Mutating a nanobody against Cryptosporidium acylphosphatase

The target is an acylphosphatase from Cryptosporidium, a small enzyme that hydrolyzes acyl phosphates. The site is a helix face that mixes hydrophobic and charged side chains, together with the neighboring strands. Every structure and binding outcome here comes from computational prediction, and none from an experiment.

Target sequence: MLRCEFEVFGKVQGVSFRKYTFLKANELDIFGWCKNTSSGTVIGELEGDEDSVLKMIDFLKKEGSPGSVINKCVVSNSQTVTEHVFDSFRIKM

Starting nanobody (VHH, 115 residues): QVQLQESGGGLVQAGGSLRLSCAASGSPVSKNIMTWYRQAPGKQREWVATMLSYGSEIYASSVEGRFTLSRDNAKNTVYLQMNSLKPEDTAVYYCNLKEGKASYWGQGTQVTVSS

Structure prediction before any mutation:
């Protein structure tokens, strides 16, 4: 399994970005969370099978929600893991 | 039987460049997910860069702008061009081929960046 952190910059708040992130994560069987920040970005963590997490990263970097504009997606602290820390994917407020 | 062989590692000074190669046999690199991972002593293996089967390239933030993936389908080989190397890039670099649910690994190639 792979676990990593992300931050998405651009027009990513008020455009259902967290909702589409949640839907994509569930499609790919990914655990973790996402949240809006006070600086206008979306942050979160991803945990799951390696190819699913990599496809999720591609979604966050290249697609997003229909109304979104992705200027940059920073992916950091990636590591291979043997056990889950998360039990679901959650939208945090 | 799928097999991967990494090469191109070595000792290089900070600011230098290396090109890693991952030669595959038994499955085409052009139809599979090709990933580079690295592992430094005492650390967990970390994701570096991936070429997805449809050609999209994604990078970890620590290497974005410095490392570049490329592919030679005729040689069935994926490359990792590593520029502006830093001491923190020192690790064993592993190539991975993902064919559906099956995952295949090379033995790794050592990269050492001196200050």
């Amino acid at each position: 399994m792979l676990r990593c952190e992300f931050e998405v910059f651009g027009k990513v708040q008020g455009v259902s970005f967290r909702k589409y992130t949640f839907l994509k994560a569930n499609e790919l069987d990914i655990f973790g969370w996402c949240k809006n920040t006070s600086s206008g970005t979306v942050i979160g963590e991803l945990e799951g099978d390696e190819d699913s997490v990599l496809k999720m990263i591609d979604f966050l970097k290249k697609e997003g929600s229909p109304g979104s504009v992705i200027n940059k997606c920073v992916v950091s602290n990636s590591q291979t893991v043997t056990e889950h820390v998360f039990d679901s994917f959650r939208i945090k407020m | 039987q799928v097999q991967l062989q990494e090469s191109g590692g070595g000792l290089v000074q900070a600011g230098g460049s290396l090109r890693l190669s991952c030669a595959a046999s038994g499955s085409p690199v052009s139809k599979n997910i090709m990933t580079w991972y690295r592992q430094a002593p005492g650390k967990q293996r970390e994701w570096v860069a991936t070429m997805l089967s449809y050609g999209s390239e994604i990078y970890a933030s620590s290497v974005e702008g410095r490392f570049t993936l490329s592919r030679d389908n005729a040689k069935n080989t994926v490359y990792l061009q590593m520029n502006s190397l830093k001491p923190e890039d020192t690790a064993v670099y592993y190539c991975n081929l993902k064919e559906g649910k099956a995952s295949y690994w090379g033995q790794g190639t050592q990269v050492t960046v001196s200050s």

Numbering runs sequentially along each chain, with no antibody scheme applied. At the start, the binder's CDR2 lies along the target helix at L54, I57, D58, K61 and K62. Binder framework residues R45, W47 and S61 meet the target's strand region from V74 to T80. Each round mutates the working design, meaning the best one so far, and is compared with it.

1. With I58→G and K98→R together, predicted affinity is far lower, and the starting sequence remains the working design. Binder I58 in CDR2 rests against target L54, I57, D58 and K61, while K98 in CDR3 forms salt bridges with target D49 and D51. The variant cannot be placed reliably on the target. Arginine keeps the charge whereas glycine removes a whole side chain, so I58→G is the likelier cause, though this round cannot separate them.

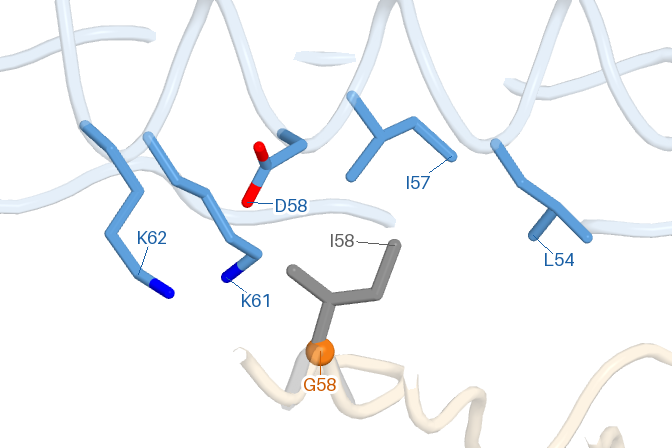
I58→G overlaid near target L54, I57, D58, K61 and K62, with the old side chain in gray, the new residue in orange and the target in blue. In every panel, a dashed line is a polar contact in that particular model; only those that persist from model to model count as bonds in the text.

2. E57→I comes out ahead in the prediction and enters the working design. This CDR2 position hydrogen bonds to target K62 through its backbone both before and after, so the contacts do not explain the gain. A β-branched residue may suit the local backbone shape, but that is a guess.

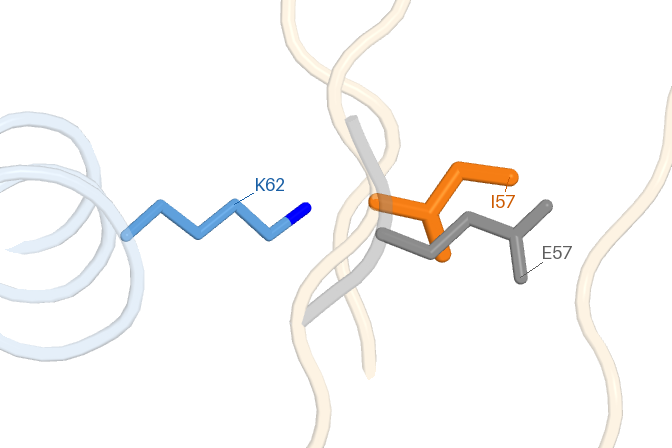
E57→I beside target K62.

3. Combining L52→E with I58→V is predicted to be very harmful, and neither is kept. Binder L52 in CDR2 lies against target D58, and I58 against the helix around it, but the variant has no dependable binding position. Glutamate would put a negative charge next to an aspartate, and valine would fill less space than isoleucine. Either could be responsible.

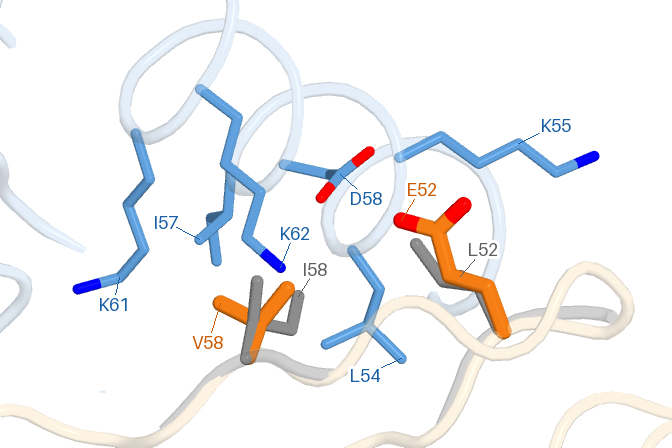
L52→E and I58→V overlaid near target L54, K55, I57, D58, K61 and K62.

4. P28→T leaves predicted affinity about the same and is not carried forward. Neither proline nor threonine at this CDR1 position makes lasting contact with the target, which fits the lack of effect.

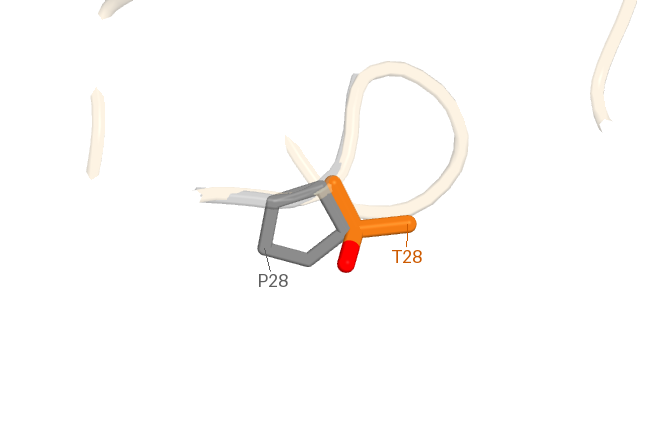
P28→T, with no target residue near enough to show.

5. Predicted affinity increases with I33→M plus L52→F, and both join the working design. In CDR1, I33 only grazes target D51 and K55, whereas the longer methionine settles against D51. In CDR2, leucine touches target D58, and phenylalanine extends that contact to L54 and K55. Binder R45 also gains a hydrogen bond to target T80. Fuller coverage of the helix is a plausible reason, since even charged residues offer carbon stems to lean on, but the credit belongs to the pair.

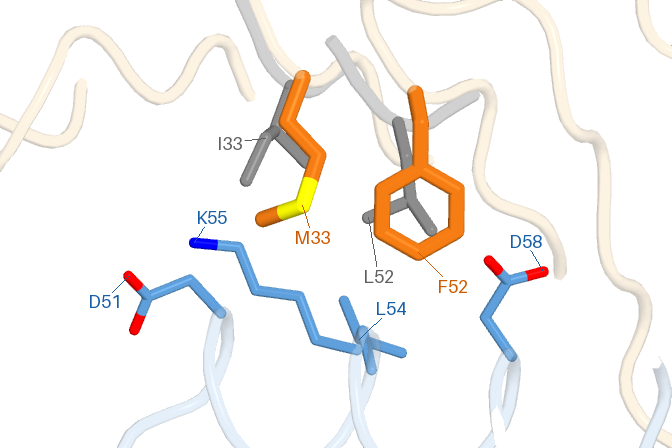
I33→M and L52→F with target D51, L54, K55 and D58.

6. The variant carrying S56→N and I58→L is expected to be a much weaker binder and is dropped. Binder S56 in CDR2 hydrogen bonds to target D58 and K62, right beside the patch that I58 covers. No convincing complex emerges for the variant. Both swaps look conservative, but asparagine is longer than serine and leucine branches at a different carbon, so either could upset a close fit.

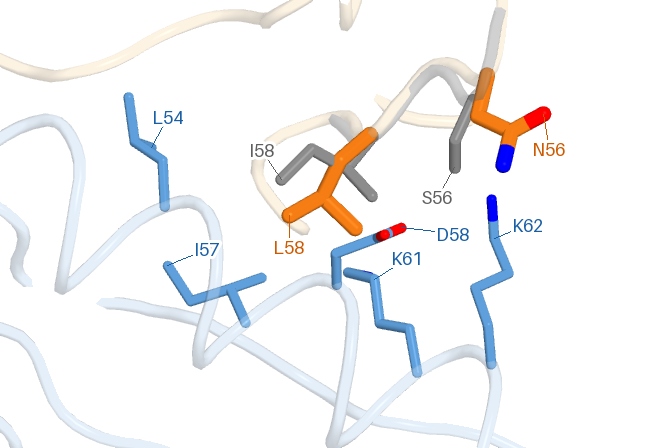
S56→N and I58→L overlaid near target L54, I57, D58, K61 and K62.

7. P28→T together with M33→I falls far behind in the prediction, so the working design stands. Binder P28 makes no lasting target contact and M33 leans on target D51, and with both changed the binding position becomes uncertain. Since P28→T alone made little difference in round 4, the loss of methionine is the main suspect. The starting design does dock with I33, so the need for methionine may depend on its neighbors, such as F52.

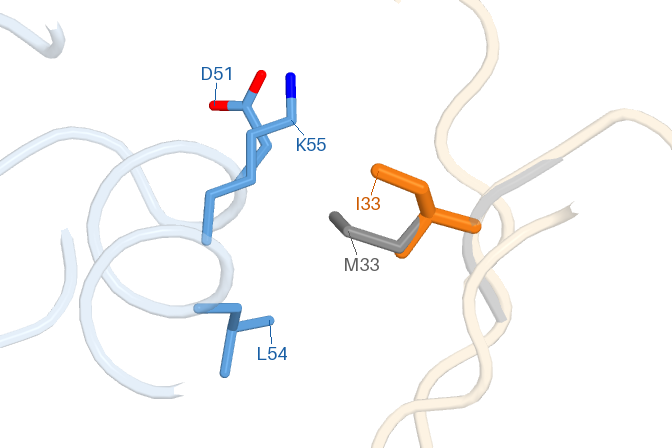
M33→I overlaid near target D51, L54 and K55.

8. For S56→Y, predicted affinity decreases sharply, and serine stays. In place of serine's hydrogen bonds to target D58 and K62, tyrosine touches target K61 and V75 and bonds to the V75 backbone. Binder Y54 picks up target K62, but the framework loses contacts: Q44 with target Q79, R45 with T80 (one hydrogen bond) and W47 with I57. The ring seems too large for serine's spot, and its new contacts apparently do not repay the disruption.

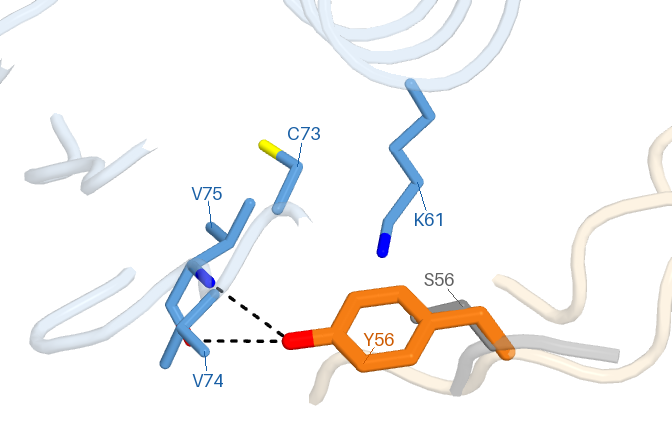
S56→Y with target K61, C73, V74 and V75.

9. I58→M on its own gives a much lower predicted affinity and is set aside. Methionine keeps target I57 and reaches V75, but gives up L54, D58 and K61, and the nanobody shifts on the target. Binder S61 gains bonds to the target S78 backbone and Y54 meets K62, while M33 leaves target D51, Q44 leaves Q79 and R45 loses its backbone pairing with T80. Hydrophobicity alone is evidently not enough, and isoleucine's compact, branched shape probably helps hold the alignment.

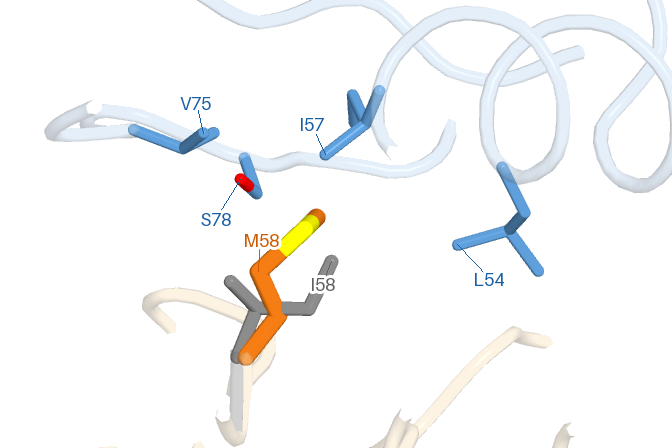
I58→M with target L54, I57, V75 and S78.

10. T50→Y is predicted to be strongly harmful and is not kept. In the working design, this CDR2 threonine only brushes target L54. With tyrosine there is no reliable docked arrangement, which suggests that a light contact need not mean room for a ring.

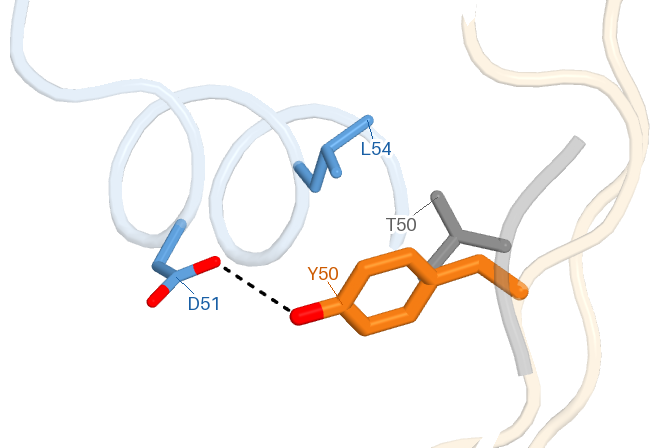
T50→Y near target D51 and L54.

11. With I58→H, the nanobody is expected to bind far more weakly, so isoleucine remains. Histidine touches target I57 and hydrogen bonds to D58, but no longer covers L54 or K61. Binder S56 and I57 both lose their hydrogen bonds to target K62, and R45 loses one to T80. A flat, polar ring appears to be a poor substitute on this largely nonpolar patch, even when it finds a bonding partner.

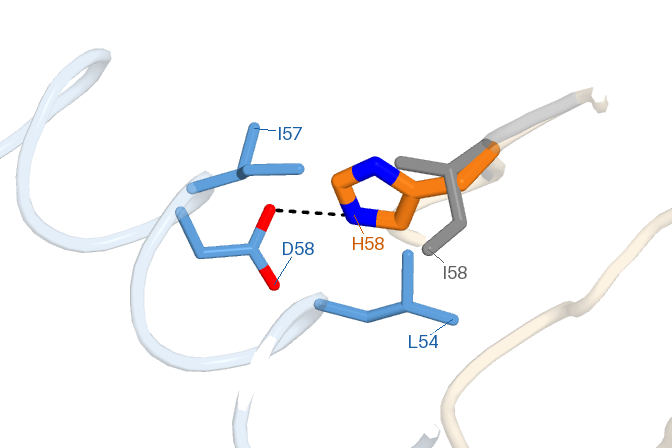
I58→H with target L54, I57 and D58.

12. T35→A lowers predicted affinity by a large margin and is discarded. This CDR1 threonine makes only glancing contact with target L54, and alanine makes none that lasts. Yet the whole binder moves: F52 gains target I57 and K61, and Y54 gains K61, while M33 loses target D51, Q44 loses Q79 and R45 loses its backbone pairing with T80. Threonine may be supporting the shape of the binding face more than gripping the target itself.

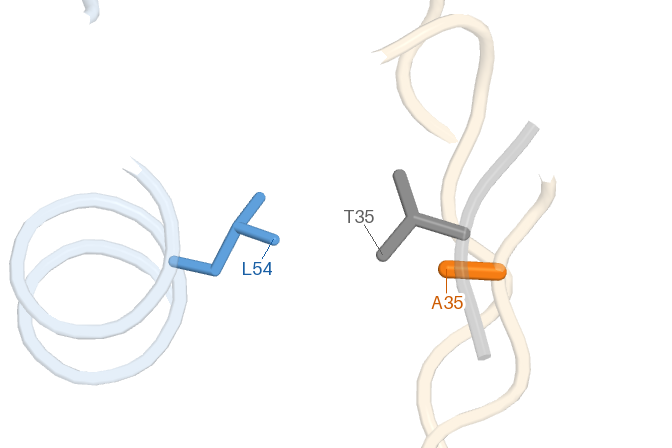
T35→A near target L54.

13. S53→D is predicted to be helpful and becomes part of the working design. Neither residue at this CDR2 position stays in touch with the target, so direct contacts offer no explanation. An effect on loop shape or longer-range electrostatics is possible.

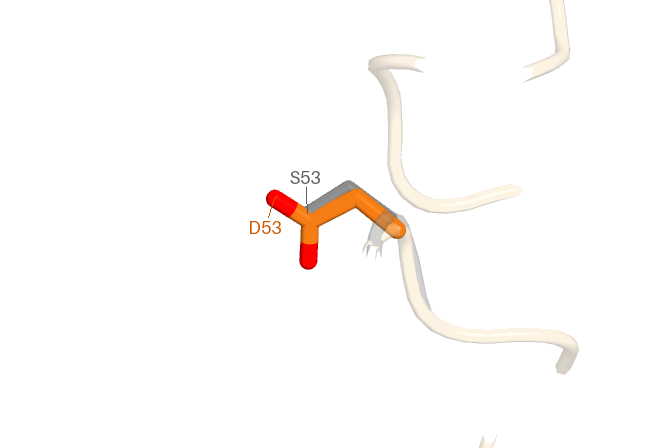
S53→D, with no target residue near enough to show.

14. Predicted affinity is much lower after F52→Y, and phenylalanine is retained. Tyrosine still lies against target L54, K55 and D58, and it adds hydrogen bonds to the backbone of L54 and K55. The contacts alone do not account for the drop. One possibility is that the hydroxyl is costly to bury against a helix whose backbone already has its own bonding partners.

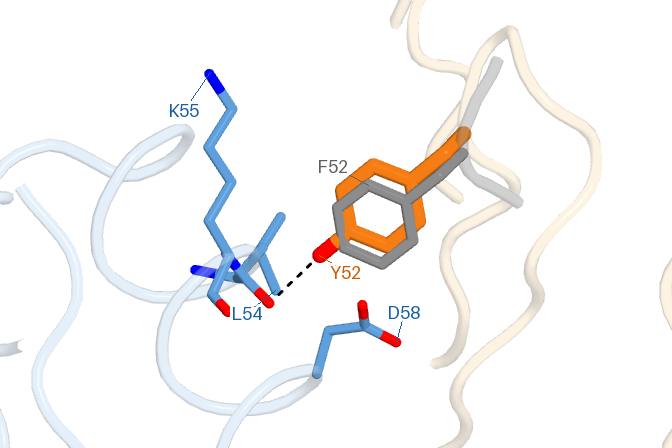
F52→Y with target L54, K55 and D58.

15. T50→M comes out far behind in the prediction, leaving the working design as it is. Threonine sits just within reach of target L54, and with methionine the complex has no well-defined arrangement. A flexible chain fares as poorly as the ring in round 10, so limited space is the simplest reading of both.

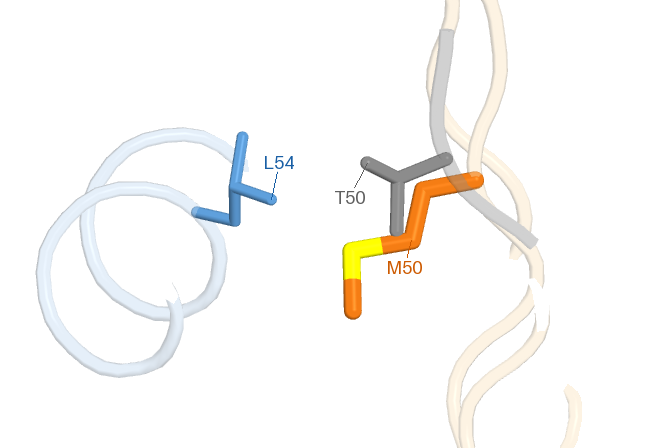
T50→M near target L54.

16. F52→W decreases predicted affinity and is not adopted. Tryptophan covers target L54, K55 and D58 just as phenylalanine does. Binder T50 gains firmer contact with target L54 and K98 a salt bridge to D49, but Y54 loses its hydrogen bond to target D58. The larger ring may nudge CDR2 out of place. Taken with round 14, this suggests that phenylalanine already fills the spot and that additions to the ring are a burden.

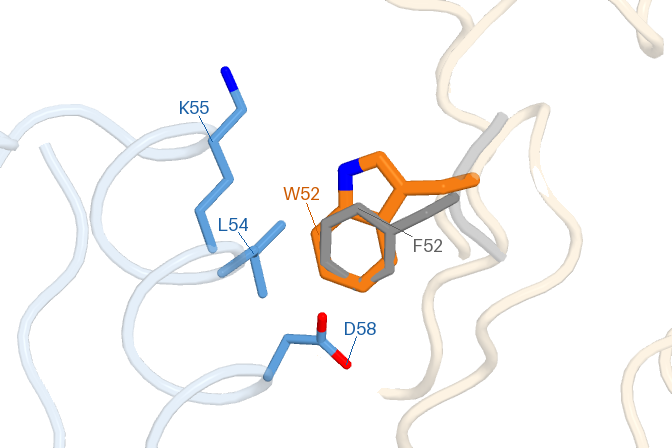
F52→W with target L54, K55 and D58.

17. The Y54→M variant is expected to be a weaker binder, so tyrosine stays. This CDR2 residue hydrogen bonds to target D58, whereas methionine has no hydroxyl and makes no persistent target contact. The same bond disappears in round 16, which supports the idea that it contributes.

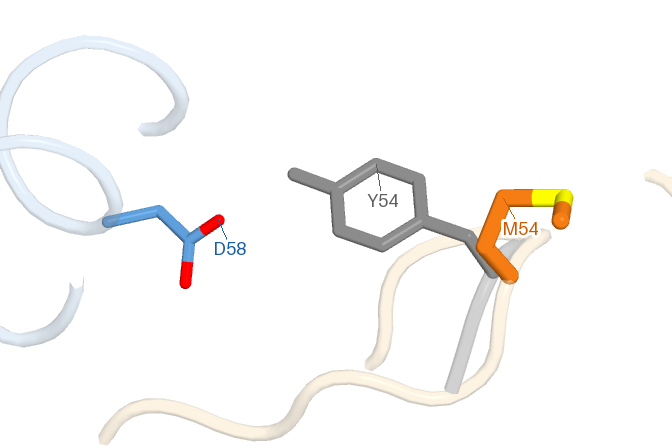
Y54→M near target D58.

18. Y59→F is predicted to be harmless, with no clear gain, and is not carried forward. The CDR2 tyrosine only skims target K61. With phenylalanine, the binder backbone here hydrogen bonds to K61, while binder I58 loses contact with target L54. These changes may offset each other, and the hydroxyl seems dispensable.

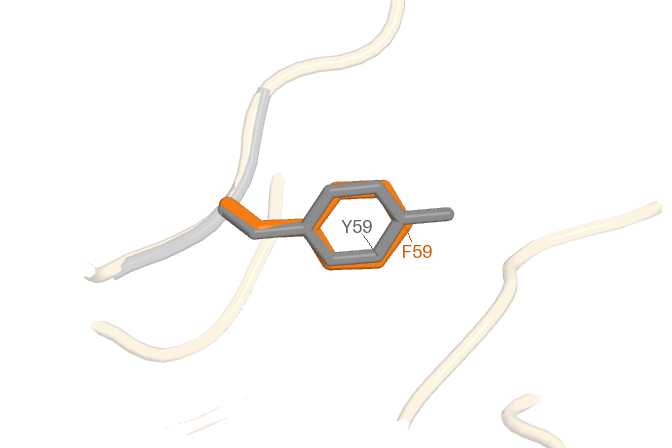
Y59→F, with no target residue near enough to show.

The best design overall is the one from round 13, carrying I33→M, L52→F, S53→D and E57→I. Its predicted affinity is far higher than that of the starting nanobody, and its interface is modelled with confidence.

Final sequence: QVQLQESGGGLVQAGGSLRLSCAASGSPVSKNMMTWYRQAPGKQREWVATMFDYGSIIYASSVEGRFTLSRDNAKNTVYLQMNSLKPEDTAVYYCNLKEGKASYWGQGTQVTVSS

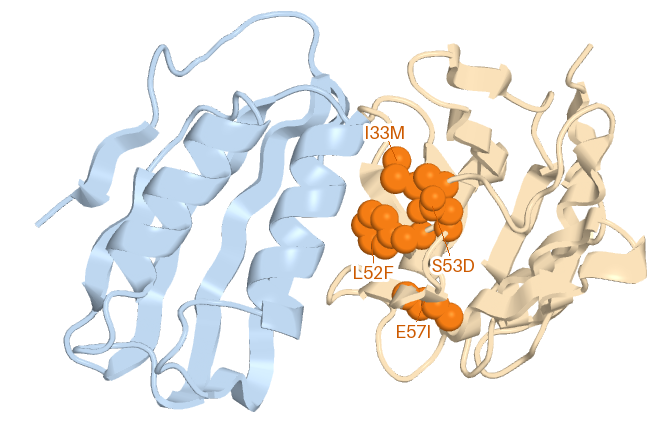
The final complex, with the target in pale blue, the binder in pale orange and the side chains that differ from the start as orange spheres.

The predictions favor closely fitted hydrophobic coverage of the target helix. That means isoleucine at binder position 58 over target L54, I57, D58 and K61, phenylalanine at 52 over L54, K55 and D58, and probably methionine at 33 against D51 and L54. Around these, they favor a small hydrogen-bonding serine at 56 for target D58 and K62, and tyrosine at 54 for D58. Binder D53 and I57 are also preferred, for reasons the contacts do not reveal.

The modelled interface also rests on residues never mutated alone. Binder W47 covers target L2, L54, I57 and V75, and Q44 meets Q79. Binder R45 and S61 pair with the target backbone at T80 and V75, while E64 and K98 form salt bridges with target K61 and D51.

The predictions argue against replacing binder I58, adding bulk at 50 or 56, extending the ring at 52 and trimming T35. A new hydrogen bond is not enough to justify a mutation: those formed by Y52, Y56 and H58 all come with much lower predicted affinity.